# Designing a minibinder for a putative PIN domain

The target is a putative PIN domain from Thermodesulfovibrio.

Target sequence: MNENFYLLDTSFIVAFLSSKDVHHKRALELFVQTEGIFASNFLVFQETVTVICRRAREQNMLSSNLFRIINDFFNTIMIINEIPPREEILKIMENSQFLLSFTDASLIYYSGKLKAEILTFDNNLLSIK

Starting binder sequence: MSREELIEYYREALRQVEEDAEFVREHPGDFWGEDPEEAEEVLRRLQRSFRRHLRRLLRVEAA

This is the structural model for those sequences.
């Protein structure tokens, strides 16, 4: 049984979860219009938590529900639990002339492995595809 | 992924969407941004999509 896989990066998830993000409406449209399995990994989870907590602190919008919101989103998608192969990820970063973060490079790696499209608003990931 | 793993994925995703919809009704503005009508619309569309995929997978088993 073949299913289409779509990898979500941090920029996409942050846009989806924040109504003030410039890409919020587009993230919602993409999420509901795209047919298939949405996936991500723990590195993206870590980045998402970090970004959302920083934004909430900067905007004085800390809420006891903040972590529930993040967890509920990640419970709606598939989490890739495989430990990323460090040397292959570093090679992808190097080949991008270090424009890609370790997390972004991990998504490129899994994109090839799953034959998955990456949903992102990050120009570096968009340019690589 | 095996067919069984895909079925389990969509069943779990539907369960989560149903829980999220109940949460949005009880705590408007605390789920997926600040607009509960937008959140409910997204959840309804996800529910329809996941149900469609699950029905497709279950029909293949019956055949």

All structures and changes in binding described here are computer predictions, not laboratory measurements.

## The binder's two helices and their connecting loop

What happens when E38S shortens an acidic side chain in the binder's second helix?

Prediction: The candidate scores about level with the starting design, which remains the incumbent, or best design so far. Neither settles reliably on the target, so there are no contacts to compare.

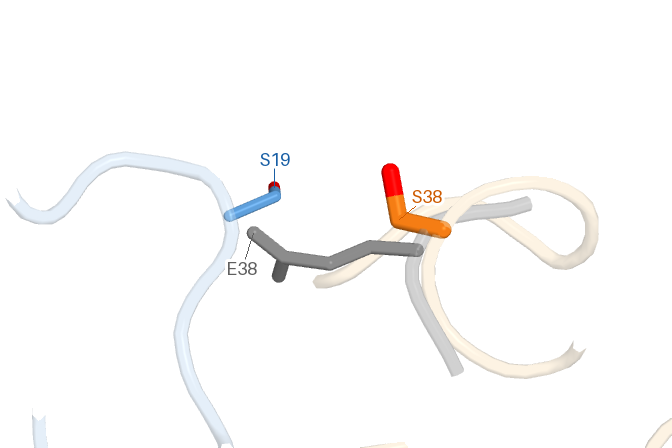
E38S near target Ser19, with the old binder overlaid on the new pose; close-ups show the old side chain in gray, the new in orange and target residues in blue. Throughout, dashed lines are the polar contacts of just the one model drawn; the discussion ignores those that don't recur across predictions.

How does Q16R/E34S fare, adding a positive charge to the first helix and removing a negative one from the loop?

Prediction: It ties with the incumbent and is not kept. The binder still has no dependable placement.

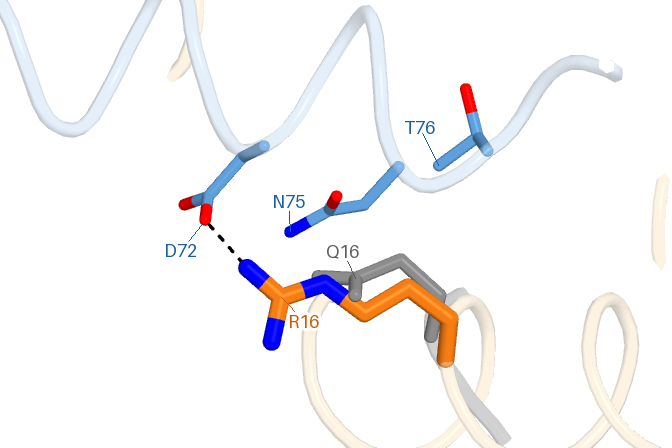
Q16R with target Asp72, Asn75 and Thr76.

What about F23R, which trades an aromatic ring in the first helix for a charged side chain?

Prediction: Performance is essentially unchanged, and Phe23 stays. With the binding mode unresolved, the tie says little about this position.

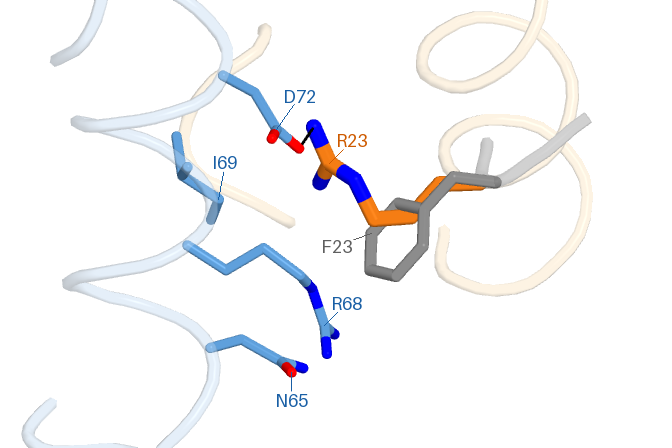
F23R with target Asn65, Arg68, Ile69 and Asp72.

What does W32R, a similar exchange in the loop, do?

Prediction: It underperforms in silico and is dropped. Losing a large hydrophobic ring may be costly, but neither design has a trustworthy pose to show why.

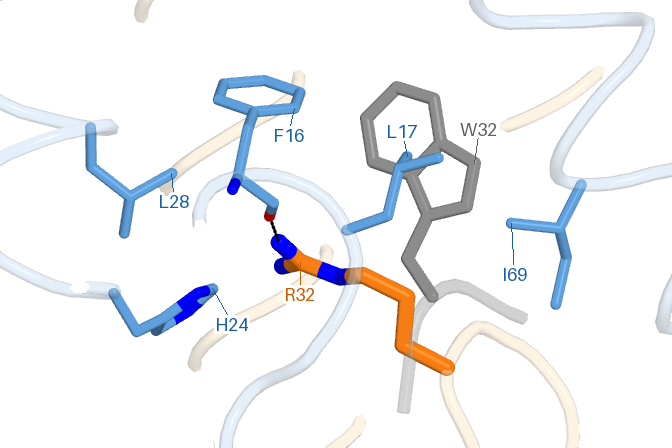
W32R near target Phe16, Leu17 and Ile69, with the old binder overlaid on the new pose.

Y10F/W32P removes a hydroxyl from the first helix and puts proline in the loop. What follows?

Prediction: This candidate scores below the incumbent and is discarded, its placement still uncertain. Both setbacks so far remove Trp32, which hints at its value, although Y10F could contribute here.

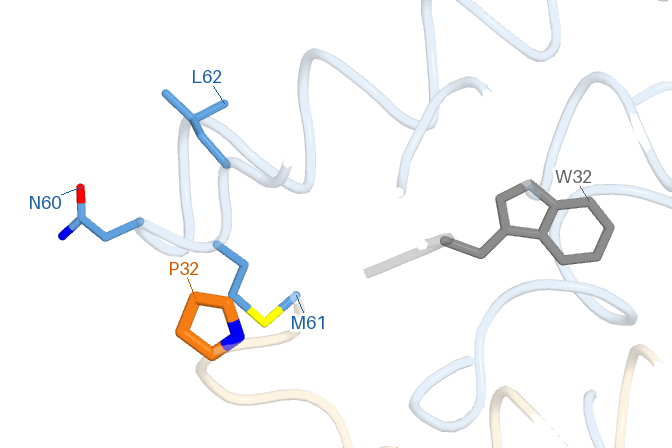
W32P near target Asn60, Met61 and Leu62, with the old binder overlaid on the new pose.

How does the binder respond to Q16I/A39L, which places a branched hydrophobic side chain in each helix?

Prediction: It outperforms the starting design in silico by a wide margin and becomes the incumbent. A defined pose emerges, with binder Ile16 resting against target Asp72, Asn75 and Thr76, and binder Leu39 grazing target Leu17 and Ile69. Even polar residues offer carbon surfaces for isoleucine to cover, while leucine may help organize the binder. Neither change can take the credit alone.

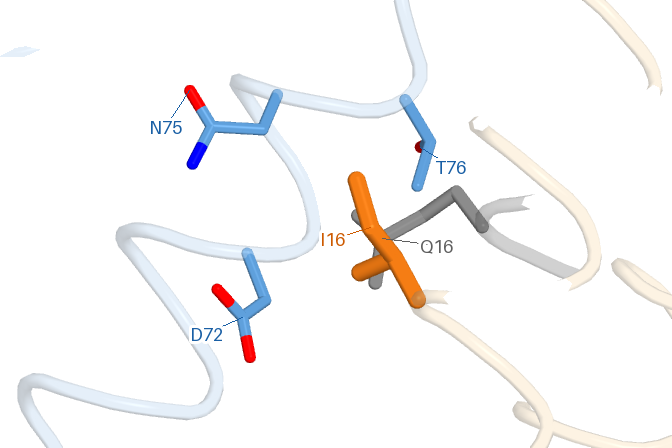
Q16I with target Asp72, Asn75 and Thr76.

What comes of D35M, replacing a loop acid with methionine?

Prediction: The candidate scores above the incumbent and takes its place. Neither side chain at position 35 keeps in touch with the target. However, binder Trp32 now reaches target Ile70, and binder Glu38 hydrogen-bonds to target Ser19. The benefit appears indirect, perhaps a reseating of the loop.

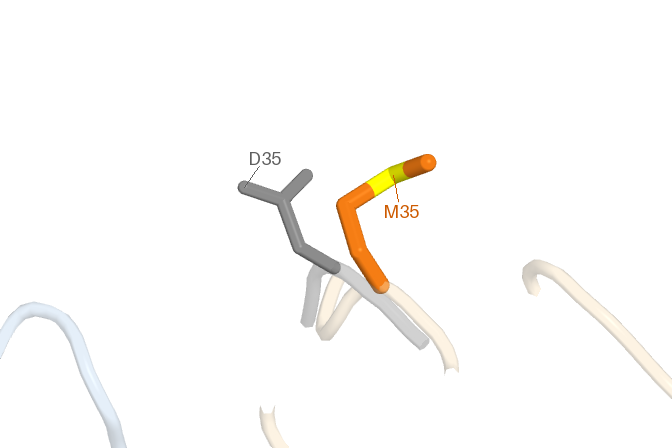
D35M, with no target residue close enough to be drawn.

## The helix faces and the loop beside target Ser19

What is the effect of trimming the first helix with L6A?

Prediction: It underperforms badly in silico, so Leu6 stays. The leucine only brushes target Glu3, Ile37 and Met78, and alanine makes no lasting contact. Farther away, binder Asp30 loses its packing against target Asn65, as does binder Trp32 against target Ile70. Leu6 may therefore support the binder's overall shape or seating.

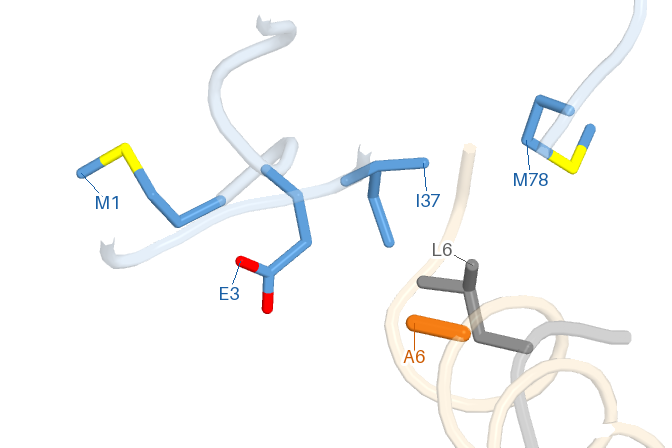
L6A with target Met1, Glu3, Ile37 and Met78.

How does I16L/R45Y compare, with an isomer in the first helix and an aromatic ring in the second?

Prediction: It scores below the incumbent, and neither change is kept. Binder Leu16 touches the same residues as isoleucine. Binder Tyr45 still lies against target Leu28 and Val32 but lacks arginine's hydrogen bond to the Leu28 backbone, and the packing of binder Asp30 on target Asn65 disappears. The missing bond is a plausible cause, though leucine's shape could also matter.

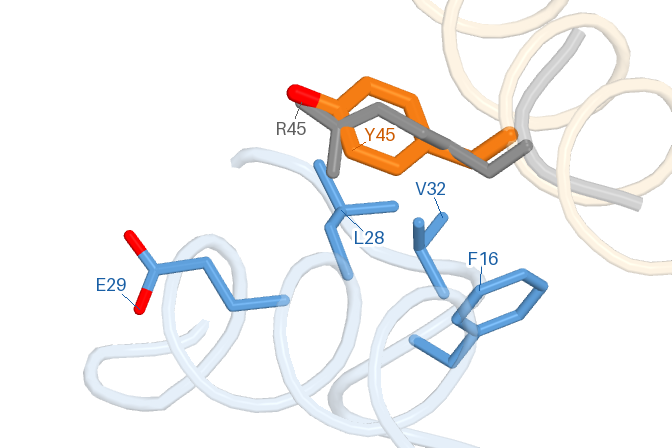
R45Y with target Phe16, Leu28, Glu29 and Val32.

What happens with Y9R/D30E, which introduces arginine in the first helix and lengthens a loop acid?

Prediction: The candidate falls far below the incumbent and is set aside. Its pose is no longer reliable. Binder Tyr9 had hydrogen-bonded to the backbone of target Thr76 and Ile77 while packing against them and Met78. Binder Asp30 had hydrogen-bonded to target Asn65 and, through a backbone bond, Ser63. Two separate anchoring sites change together, so either could be responsible.

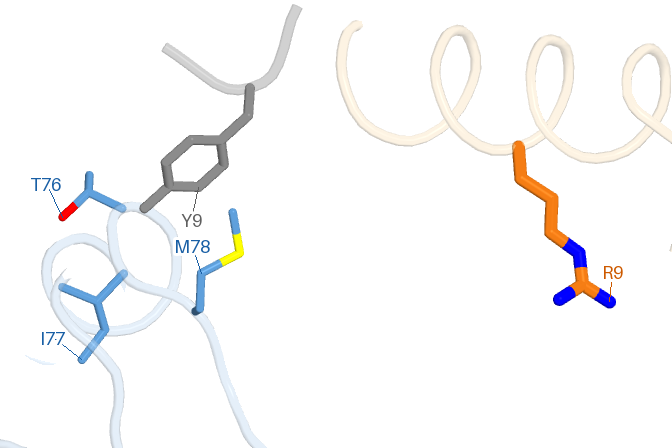
Y9R near target Thr76, Ile77 and Met78, with the candidate overlaid on the earlier design's pose.

What does G33E do by giving a loop glycine an acidic side chain?

Prediction: It underperforms in silico, and glycine remains. Binder Gly33 only skims target Lys20 and Met61, whereas Glu33 hydrogen-bonds to target Ser18 and Ser19, and binder Arg3 gains contact with target Met1. These additions do not explain the decline. The loop may need glycine's flexibility, or may suffer from another negative charge beside its own Glu34.

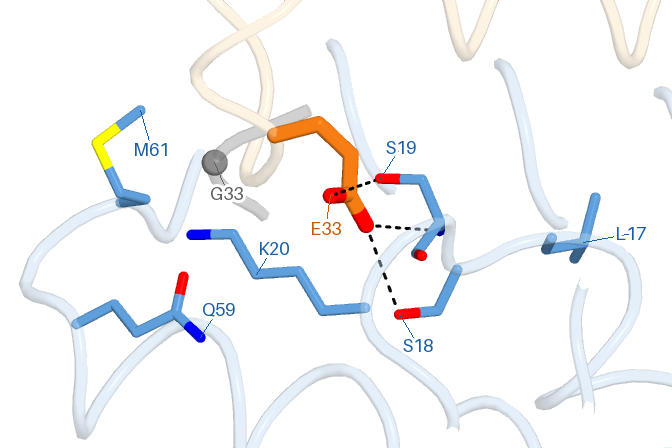
G33E with target Ser18, Ser19, Lys20 and Met61.

How does Y9H fare, putting a smaller ring in the first helix?

Prediction: Histidine outperforms tyrosine in silico, making this the incumbent. Binder His9 keeps the hydrogen bond to the backbone of target Thr76 and the packing against Met78, but gives up tyrosine's other contacts with Thr76 and Ile77. A compact ring able to donate a hydrogen bond may fit more comfortably, although the contacts alone do not account for the gain.

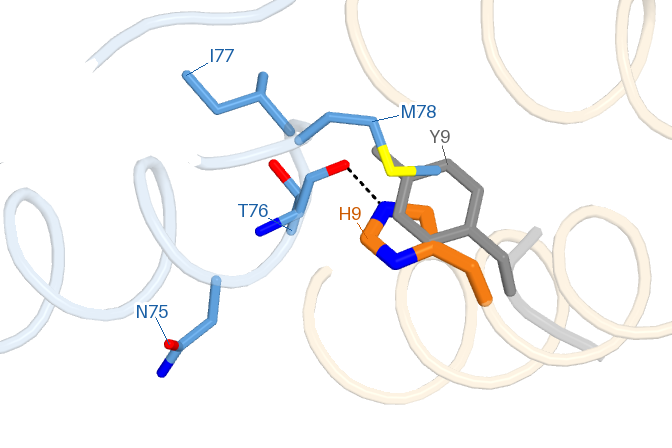
Y9H with target Asn75, Thr76, Ile77 and Met78.

What follows when E34G removes a side chain from the loop?

Prediction: The candidate scores far below the incumbent and is dropped. Binder Glu34 nestles against target Ser18 and Ser19, hydrogen-bonding to the latter's side chain and backbone; glycine hardly reaches Ser19. Binder His9 and Trp32 gain contacts, while binder Asp30 and Arg45 lose packing on target Asn65 and Phe16, respectively. Glutamate probably fastens the loop, and glycine may also loosen it. The earlier tie involving E34S came without a settled pose, so it could not test this bonding.

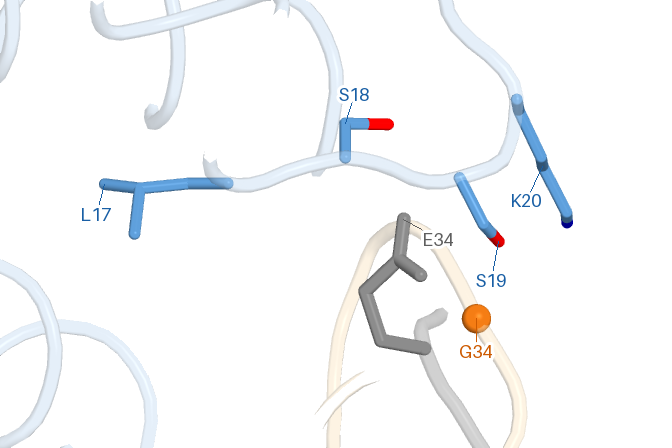
E34G with target Leu17, Ser18, Ser19 and Lys20.

## The target's aromatic patch and the surrounding rim

What does L46M, exchanging a branched side chain for an unbranched one in the second helix, produce?

Prediction: It scores above the incumbent and is carried forward. Like leucine, binder Met46 sits against target Phe16, Phe31 and Phe73, but it also reaches Thr76. Binder His9 picks up contact with target Ile77. Methionine's length and flexibility probably let it fill this aromatic patch more fully.

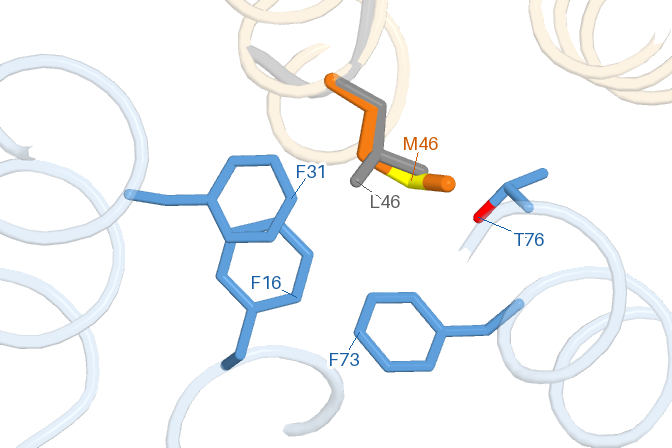
L46M with target Phe16, Phe31, Phe73 and Thr76.

And L57A, which shortens a side chain late in the second helix?

Prediction: The two designs perform about equally in silico, and Leu57 stays. Alanine gives up leucine's contact with target Met1, and binder Arg56 switches its salt bridge from target Glu3 to Glu35. Binder His9 loses packing on target Thr76, and binder Arg45 loses its bond to the backbone of target Leu28. This edge seems adaptable, and the Arg45 bond is apparently not essential.

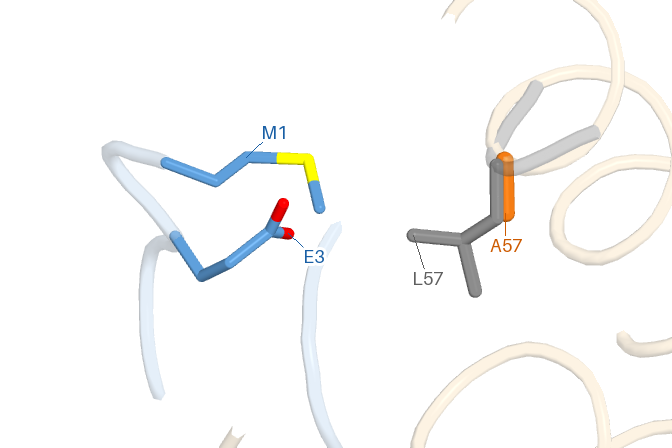
L57A with target Met1 and Glu3.

How does Y10N/F23H fare, making two first-helix positions smaller and more polar?

Prediction: It underperforms severely in silico and is discarded. The binder no longer has a convincing placement. Its Tyr10 had lightly touched target Gly36 and Ile37, while its Phe23 lay against target Asn65 and Arg68. Either ring could matter, for interface packing or for the binder's own fold.

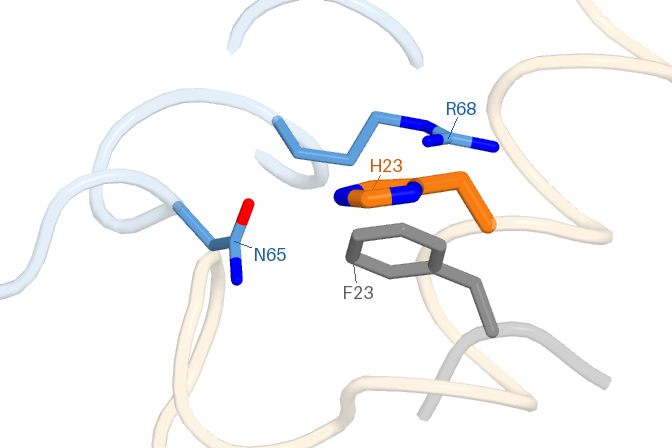
F23H near target Asn65 and Arg68, with the candidate overlaid on the earlier design's pose.

What happens when D20T neutralizes an acid in the first helix?

Prediction: It scores on a par with the incumbent, so Asp20 remains. That aspartate forms a salt bridge with target Arg68 and touches Ile69, but sits near the like charge of target Asp72. Threonine hydrogen-bonds to Asp72 instead, so losing an attraction and relieving a repulsion may cancel out. Other contacts shift too: binder Trp32 gains target Ala56, for example, while binder Val24 loses target Ile69.

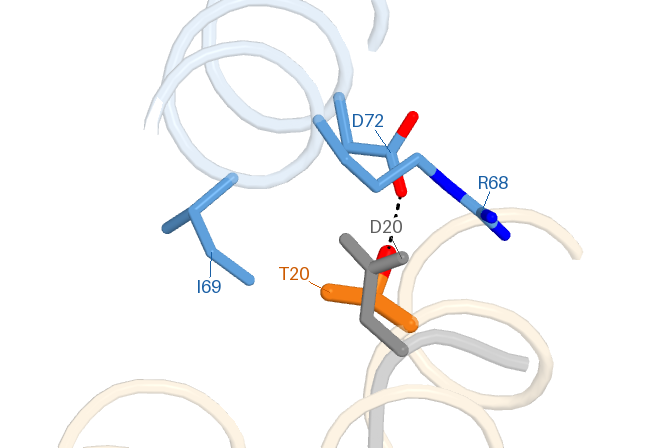
D20T with target Arg68, Ile69 and Asp72.

## What this target wants from a binder

The best design carries Y9H/Q16I/D35M/A39L/L46M. It scores far above the starting design and has a confidently modelled interface.

Final binder sequence: MSREELIEHYREALRIVEEDAEFVREHPGDFWGEMPEELEEVLRRMQRSFRRHLRRLLRVEAA

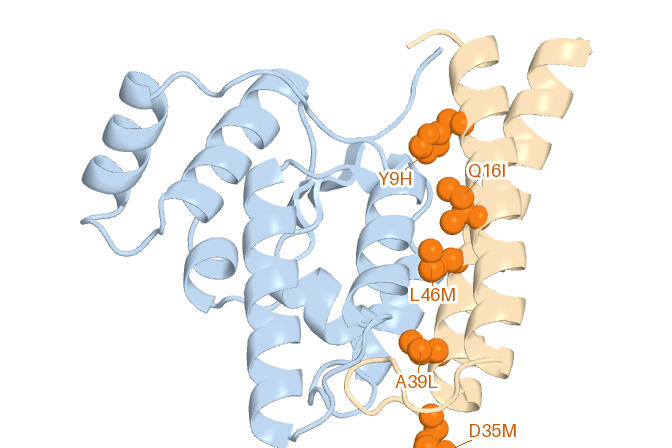
The final complex, with the target in pale blue, the binder in pale orange and side chains that differ from the start as orange spheres.

The predictions favor hydrophobic coverage of two target patches. Flexible binder Met46 suits the one formed by Phe16, Phe31 and Phe73, with binder Val42 and Phe50 alongside. Bulky binder Trp32 covers the other, formed by Leu17, Ile52, Leu66, Ile69 and Ile70.

On the first helix, they favor a compact hydrogen-bonding ring at position 9, facing the backbone of target Thr76, and substantial hydrophobic bulk at position 6. Binder Ile16 and Leu39 are supported as a pair, and Met35 seems to help indirectly. In the loop, the preference is for glycine at 33 and a hydrogen-bond acceptor at 34 that reaches target Ser19, as glutamate does. Binder Tyr10, Phe23, Asp30 and Arg45 are prudent to keep, though none was tested alone in a settled pose. Positions 20 and 57 look more forgiving.

The predictions argue against replacing the binder's Trp32 with arginine, cutting back its Leu6 or Glu34, and adding an acid at 33, even when that brings new hydrogen bonds.